Interviewer: The target is serine O-acetyltransferase from Segatella copri.

Its sequence is: MYKNQFGPGLYIMHYGTIVVNPLCRIGINCNINADVNIGMGGSIIGNDCYISPGVKIVKPVHIGNHVVIGANAVVTKDIPDDCMVVGIPAKIIKRFDHNIQQWVKV

The starting minibinder is: MDKEKFKKIIDKLNEEFKPWRIIVININEDNLTLIFIGENSYREQLRDMRRMMRSMMRLMREEGLRDRRFIRRIRRMFRRQIRSIKEVIKNA

Co-folded model of the target and the binder:
């Protein structure tokens, strides 16, 4: 028997699958797209995150709030709040600047 | 597509593949999402996902769910997740 692991706001593309560990916890207002695998060991994902199609979270990680993970990224490490990551392995390419309300290249 | 037959098939998968939990979201003409909740190792996930795909195909035939477009889409979504799990194994 499992707990409700997903907060409100779940959005999913046409015809897709999501694989998730029962220990994983995902906050409110997250978007999780299709073909995503959230791996073993129970990752913790904060609020207001956008998980693009094909993202693979391959190790137990802590992902902060307001994180954007680009399509097909492979996440191997924790991601701080207000970050945009892409690639294999996922690397931070932008941070959100709250003073100007914009994503800024790092 | 016959939603009652599909729901019955998912119930059978949930029984066959315990302790996996298979949740259906947004079933309509243009949308279908399957959420698989499981504790298995990545290698067991790969094996189980392949078995689930085969069982789903068999059950659709047995229950008379014969929409070729729907069947093809189901097979494709399983194959995509299987590929995803293979990538997890390579990168884990």

Every structure and effect on binding here is a computed prediction, with nothing measured.

In the model, do the binder replacements E29→L and I37→L tighten or loosen the complex?

Designer: They loosen the modelled complex. Binder I37, on the second strand, rests against target Y2, V20 and P22, whereas leucine keeps only V20. Loop position 29 gives up its faint contact with target Y15. Poorer packing at 37 is a plausible cause, but this mutant cannot separate the replacements.

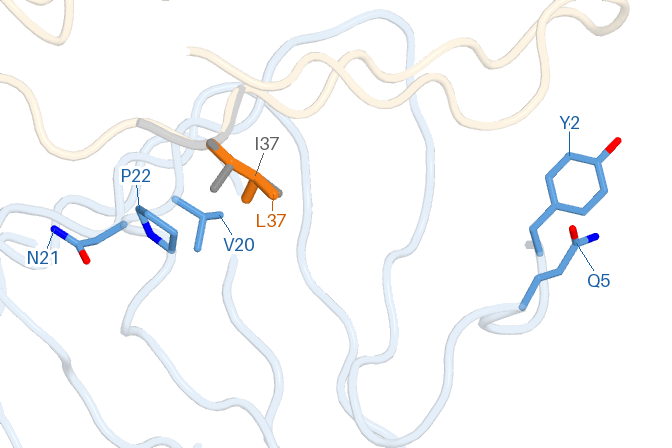
Binder I37→L near target Y2, V20 and P22, with the old side chain gray, the new one orange and target residues blue. Dashes in these pictures mark polar contacts in a single prediction; the text goes by what most predictions agree on, which may be fewer bonds.

Interviewer: Tell me whether the S41→E mutant gains or loses predicted affinity.

Designer: It loses predicted affinity. The glutamate lies more fully against target M40 than the serine does, but neighbouring binder Y42 loses its hydrogen bonds to the backbone of target M40 and V58, and binder E87 leaves target K56. The longer side chain may shift how this loop sits.

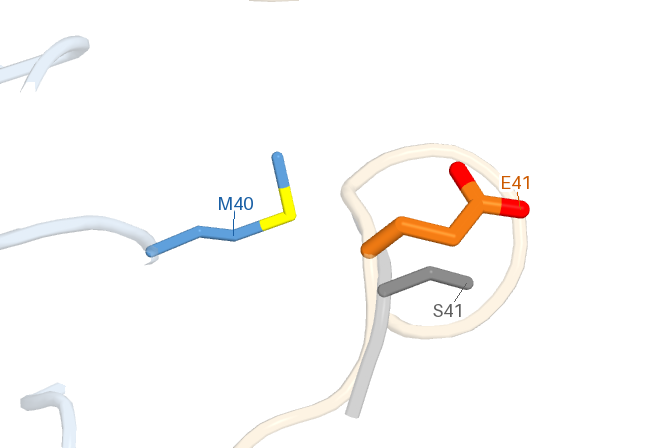
Binder S41→E beside target M40.

Interviewer: Will the target be bound less tightly after N31→I?

Designer: No, about equally tightly in the prediction, so the parent sequence, our best design so far, stays. The asparagine grazes target M13, H14 and Y15, while isoleucine settles on M13. That hydrophobic contact brings no apparent net benefit.

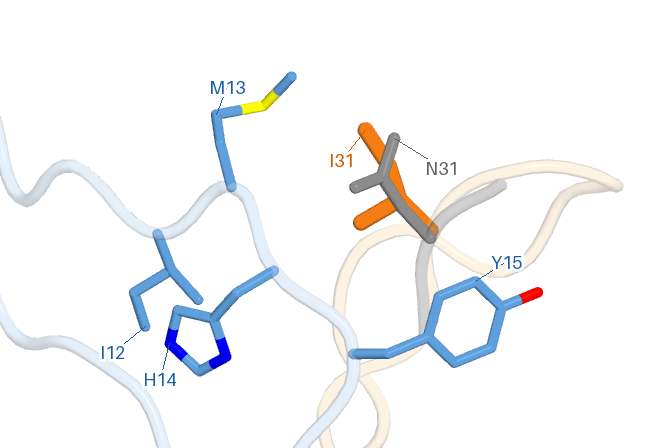
Binder N31→I near target M13, H14 and Y15.

Interviewer: Do T33→Y and I85→T tighten or loosen the modelled complex?

Designer: They are predicted to loosen it greatly. Binder T33, on the second strand, contacts target I12. Tyrosine spreads across target I12 through G16, plus I18, N33 and A34, and hydrogen-bonds to the backbone of M13 and A34. Binder position 85 only skims target N37 either way. The ring may be crowding the interface, so extra contacts need not mean a better fit.

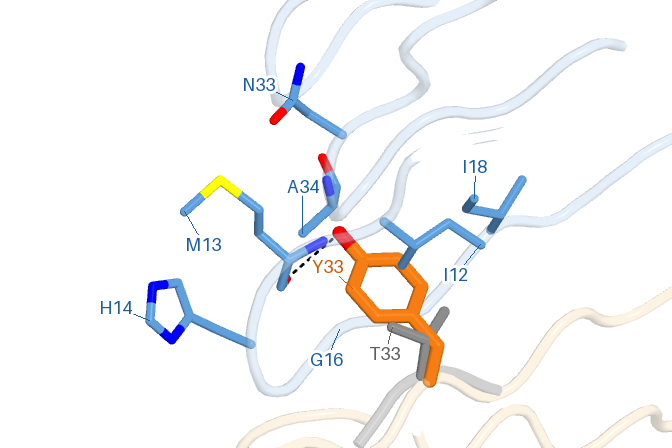
Binder T33→Y among target I12, M13, I18 and A34.

Interviewer: Does the mutant with E29→V and N91→D gain or lose affinity?

Designer: Neither; predicted affinity is about the same. Binder V29 makes a backbone hydrogen bond with target Y15, while position 91, on the third helix, loses a marginal contact with target I88. Elsewhere, hydrogen bonds are gained at binder Q81 and lost at Y42, perhaps an even trade.

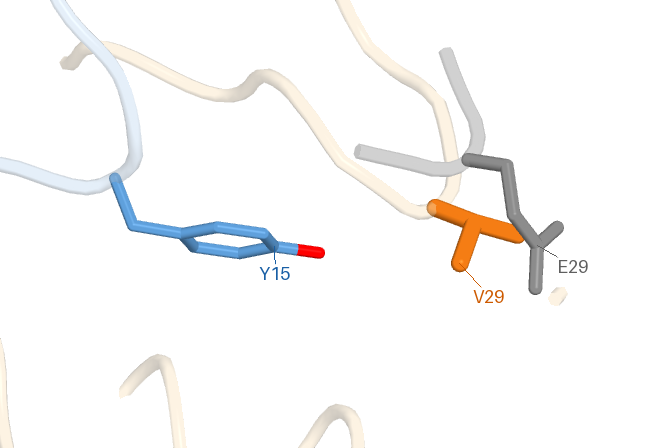
Binder E29→V beside target Y15.

Interviewer: Is the target held less tightly after N31→E and S84→T?

Designer: No, about as tightly in the model. Binder E31 only brushes target Y15. On the third helix, T84 turns the serine's glancing contacts into a hydrogen bond to the backbone of target D35 and packing against K56. The contacts don't explain why no gain follows.

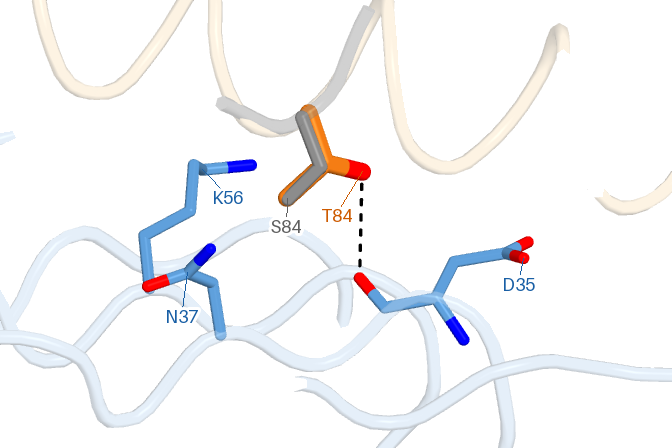
Binder S84→T near target D35, N37 and K56.

Interviewer: Does D30→R tighten or loosen the complex?

Designer: Neither; the modelled complex is about as tight as before. The aspartate lightly touches target H14 and Y15, and arginine just reaches Y15. This loop position seems too peripheral for its charge to matter much.

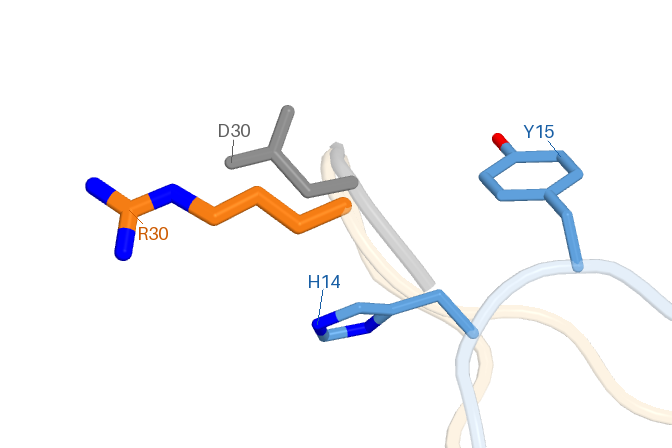
Binder D30→R near target H14 and Y15.

Interviewer: Tell me whether L32→I gains or loses affinity.

Designer: It gains predicted affinity and becomes the parent sequence. Position 32 keeps its backbone pairing with target G16 but stops leaning on Y15. Binder N31 now meets target Y15, binder I27 meets H14, and binder I35 meets I18. Isoleucine branches close to the backbone and favors strands, so it may steady the pairing. Binder Y42 loses its hydrogen bonds to target M40 and V58 here too, suggesting they are dispensable.

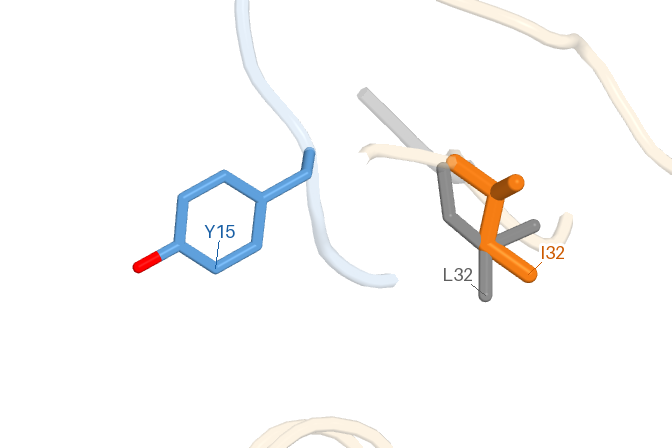
Binder L32→I beside target Y15.

Interviewer: Will I23→E with V88→A leave the target less tightly bound?

Designer: No, computed binding is about equal, and neither replacement is kept. On the first strand, glutamate lies against target Y2 as isoleucine does. On the third helix, alanine keeps target K56 but no longer reaches V58, while binder S84 gains a hydrogen bond to the backbone of target D35. Gains and losses may balance.

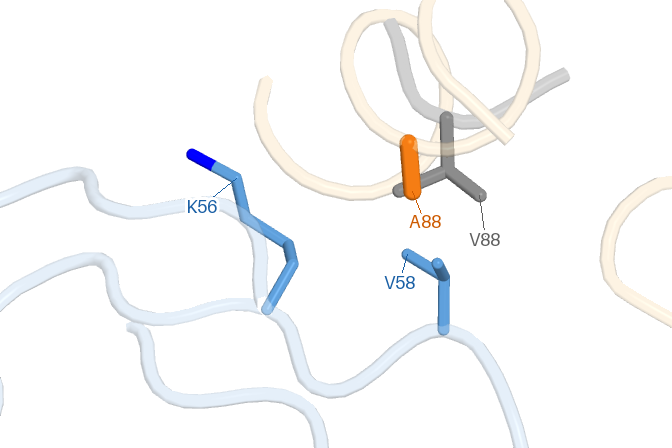
Binder V88→A near target K56 and V58.

Interviewer: Do R73→I and R80→H tighten or loosen the complex?

Designer: They loosen it sharply in the model. Binder R73 lies against target Y15, and binder R80 against the acidic target D35. Isoleucine has no stable contact, and histidine hardly reaches D35. The third helix probably needs arginine's length or charge at one or both positions.

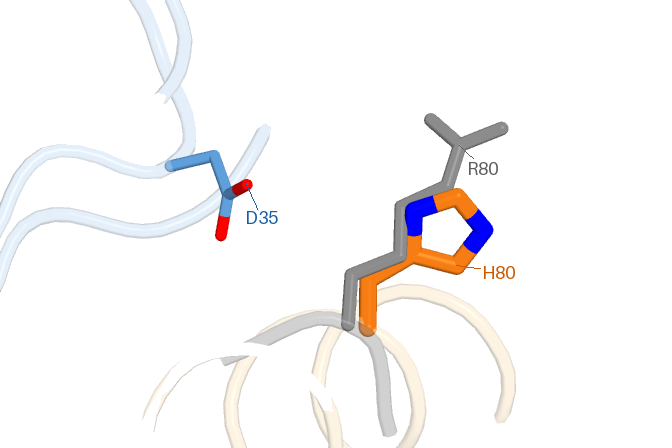
Binder R80→H beside target D35.

Interviewer: Is affinity gained or lost with N40→D and Y42→R?

Designer: Much predicted affinity is lost. Binder D40 adds hydrogen bonds to target N21 and the G41 backbone. On the second helix, however, Y42 covers target G39, M40 and V58, whereas arginine packs against M40 alone and bonds to the V58 backbone. Losing the ring on this nonpolar patch may be costly, though the aspartate could contribute.

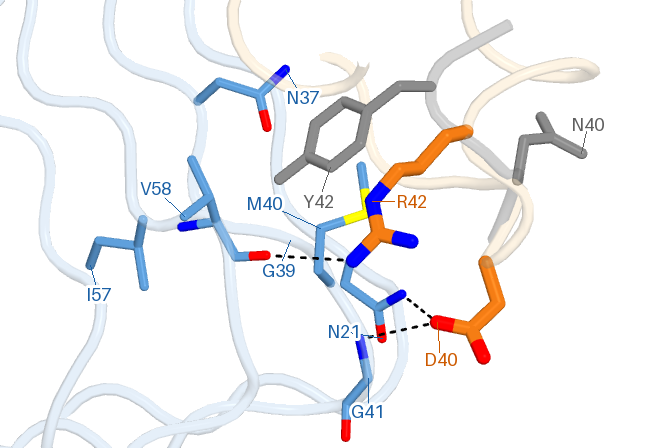
Binder Y42→R and N40→D near target N21, G39, M40 and V58.

Interviewer: Will the target be bound less tightly after L34→R?

Designer: Yes, far less tightly by prediction. The backbone of binder L34 pairs with target G16 and I18, at the middle of the strand junction. The mutant cannot be placed reliably, so its contacts are unknown. A long, charged side chain may disrupt the packing that supports this strand.

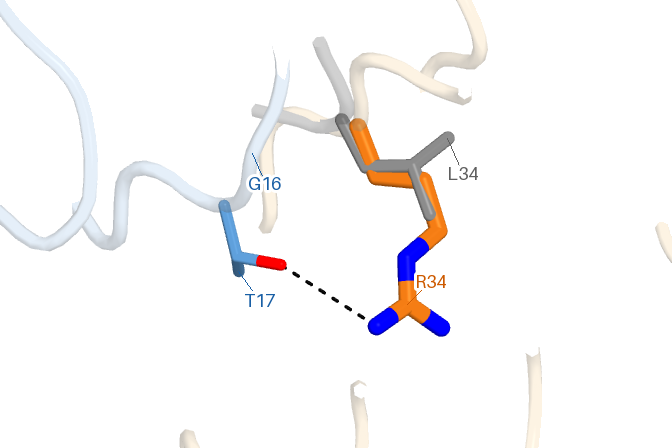
Binder L34→R near target G16 and T17.

Interviewer: Do I35→V and I37→H make the complex tighter or looser?

Designer: Far looser, the model predicts. In the parent sequence, binder I35 touches target I18, and binder I37 touches Y2 and P22. Again no trustworthy arrangement emerges. Shrinking one hydrophobic side chain and making the other polar plausibly undermines this face of the strand.

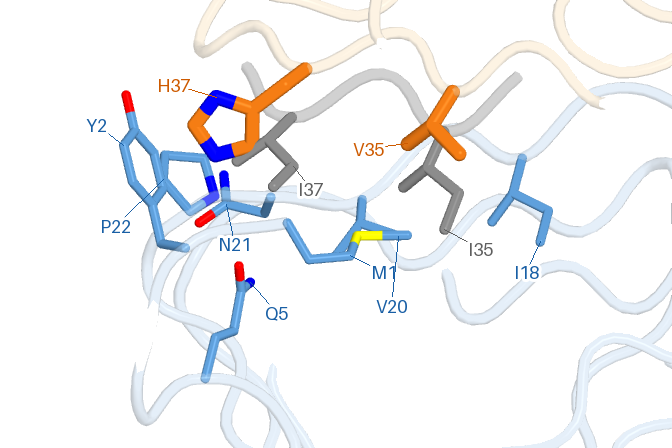
Binder I37→H and I35→V near target Y2, I18, V20 and P22.

Interviewer: Tell me whether Q81→N with E87→L gains or loses affinity.

Designer: It loses predicted affinity. Binder Q81 hydrogen-bonds to target T17, N37 and the V36 backbone, and rests on T17 and V19. The shorter asparagine retains only packing on T17. Position 87 loses just a faint contact with target K56, so I suspect the shortened reach at 81, without proof.

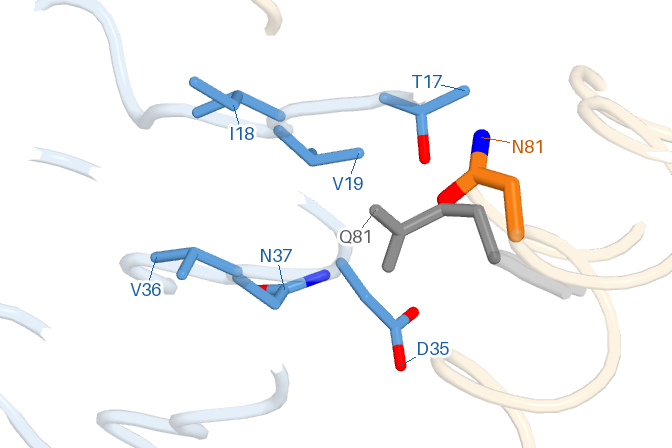
Binder Q81→N among target T17, V19, V36 and N37.

Interviewer: Is the target held less tightly with I37→L alone?

Designer: Yes, less tightly in the prediction. Leucine keeps target Y2 but exchanges P22 for V20. These side chains are equal in size and similarly hydrophobic, so shape probably matters, through either the fit against P22 or isoleucine's preference for strands.

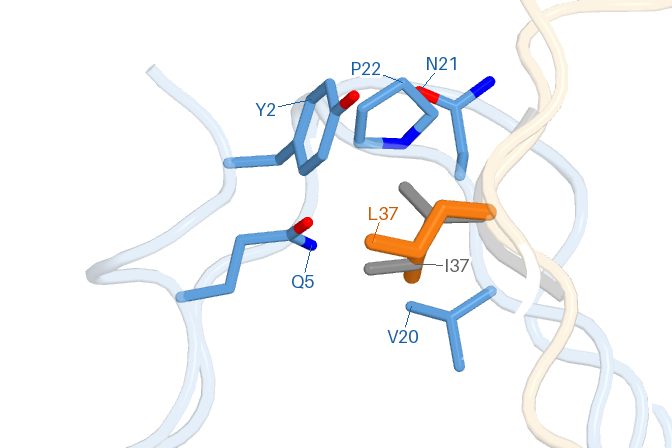
Binder I37→L near target Y2, V20 and P22.

Interviewer: Do I37→M and V88→S tighten or loosen the complex?

Designer: They loosen the modelled complex. Methionine retains target Y2 and P22 and adds Q5, while serine only skims target K56 and V58, where valine sits snugly. Methionine's flexibility, the weaker packing at 88, or both could be responsible.

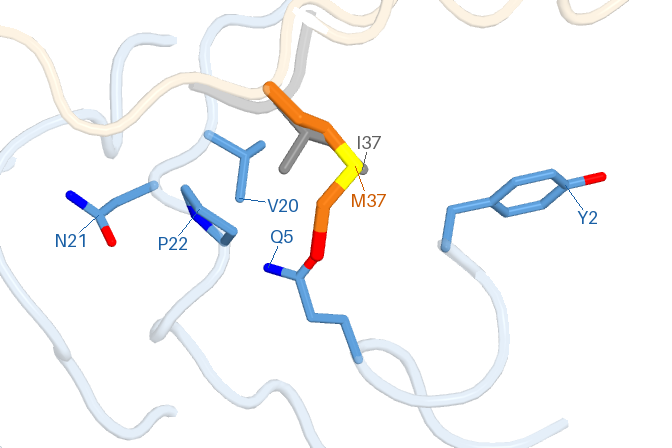
Binder I37→M near target Y2, Q5 and P22.

Interviewer: Does the mutant with N40→R and Y42→F gain or lose affinity?

Designer: It gains predicted affinity, and both replacements join I32 in the parent sequence. Binder position 40 only grazes target M40 before and after. Phenylalanine stays on target G39 and V58, without tyrosine's hydrogen bond to the I57 backbone. This suggests the patch wants the ring more than the hydroxyl, although either replacement could supply the gain.

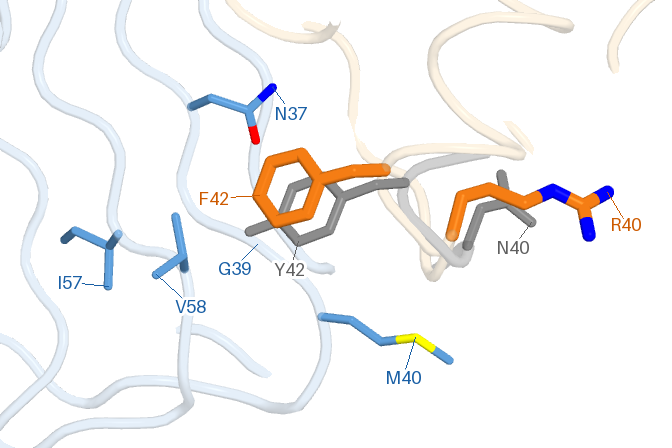
Binder Y42→F and N40→R near target G39, M40, I57 and V58.

Interviewer: Will the target be bound less tightly after I27→V and G38→L?

Designer: Yes, far less tightly in the model. Binder G38 pairs its backbone with target V20; leucine loses that bond and merely brushes V20, N21 and P22. Valine at 27 gives up isoleucine's contacts with target H14 and Y15. There may be no room for bulk at 38, but both ends of the paired region change together.

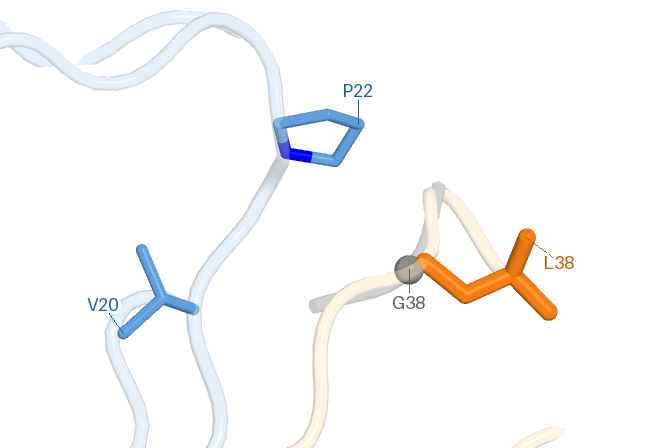
Binder G38→L near target V20 and P22.

Interviewer: Do E39→D and V88→A tighten or loosen the complex?

Designer: They tighten the modelled complex, and both are kept. The shorter aspartate preserves the loop's contact with target P22 and adds a hydrogen bond to N21. Alanine again keeps target K56 and loses V58, while binder S84 bonds to the backbone of target D35 and binder E87 meets K56. The new bond to N21 is an appealing explanation, but neither replacement appears alone.

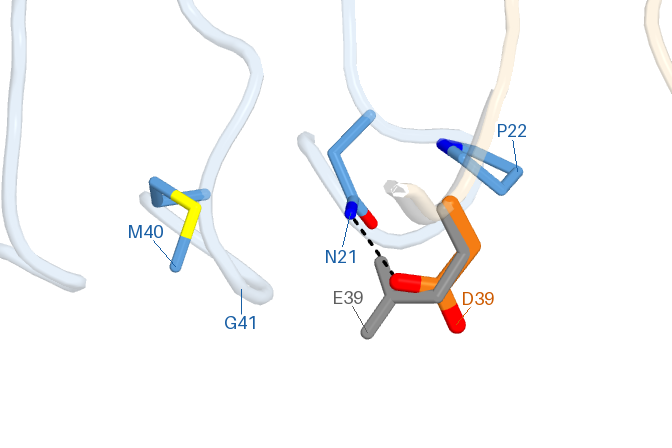
Binder E39→D near target N21 and P22.

Interviewer: Which design is best overall?

Designer: The one carrying L32→I, E39→D, N40→R, Y42→F and V88→A. It is predicted to bind far better than the start, and its interface is modelled with confidence.

Its sequence is: MDKEKFKKIIDKLNEEFKPWRIIVININEDNITLIFIGDRSFREQLRDMRRMMRSMMRLMREEGLRDRRFIRRIRRMFRRQIRSIKEAIKNA

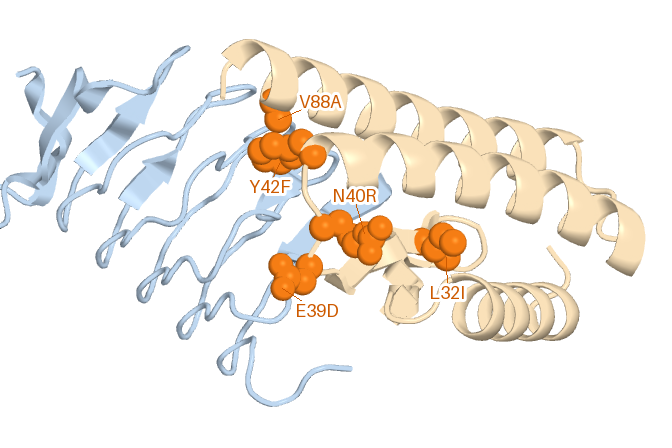
The final complex, with the target pale blue, the binder pale orange and side chains that differ from the start as orange spheres.

Interviewer: What does this target want from a binder?

Designer: The predictions favor a strand whose backbone, at binder positions 32, 34, 36 and 38, pairs with target G16, I18 and V20. They prefer isoleucine to leucine at 32 and 37, and retain leucine at 34, phenylalanine at 36 over target T17 and V19, and small residues at 33 and 38.

Beyond the strand, the favored design has a short hydrogen-bond acceptor at 39 for target N21 and an aromatic ring at 42 for target M40 and V58. Its third helix supplies reach: binder R73 and M77 to target Y15, binder R80 to a salt bridge with target D35, and binder Q81 to hydrogen bonds with target T17, V36 and N37. Binder E87 pairs with target K56, and alanine suffices at 88.

The predictions argue against arginine at 34, leucine at 37 and glutamate at 41. Less certainly, because those replacements come in pairs, they also argue against bulk at 33 or 38, a polar residue at 37, removing the ring at 42, and shortening the side chains at 73, 80 or 81.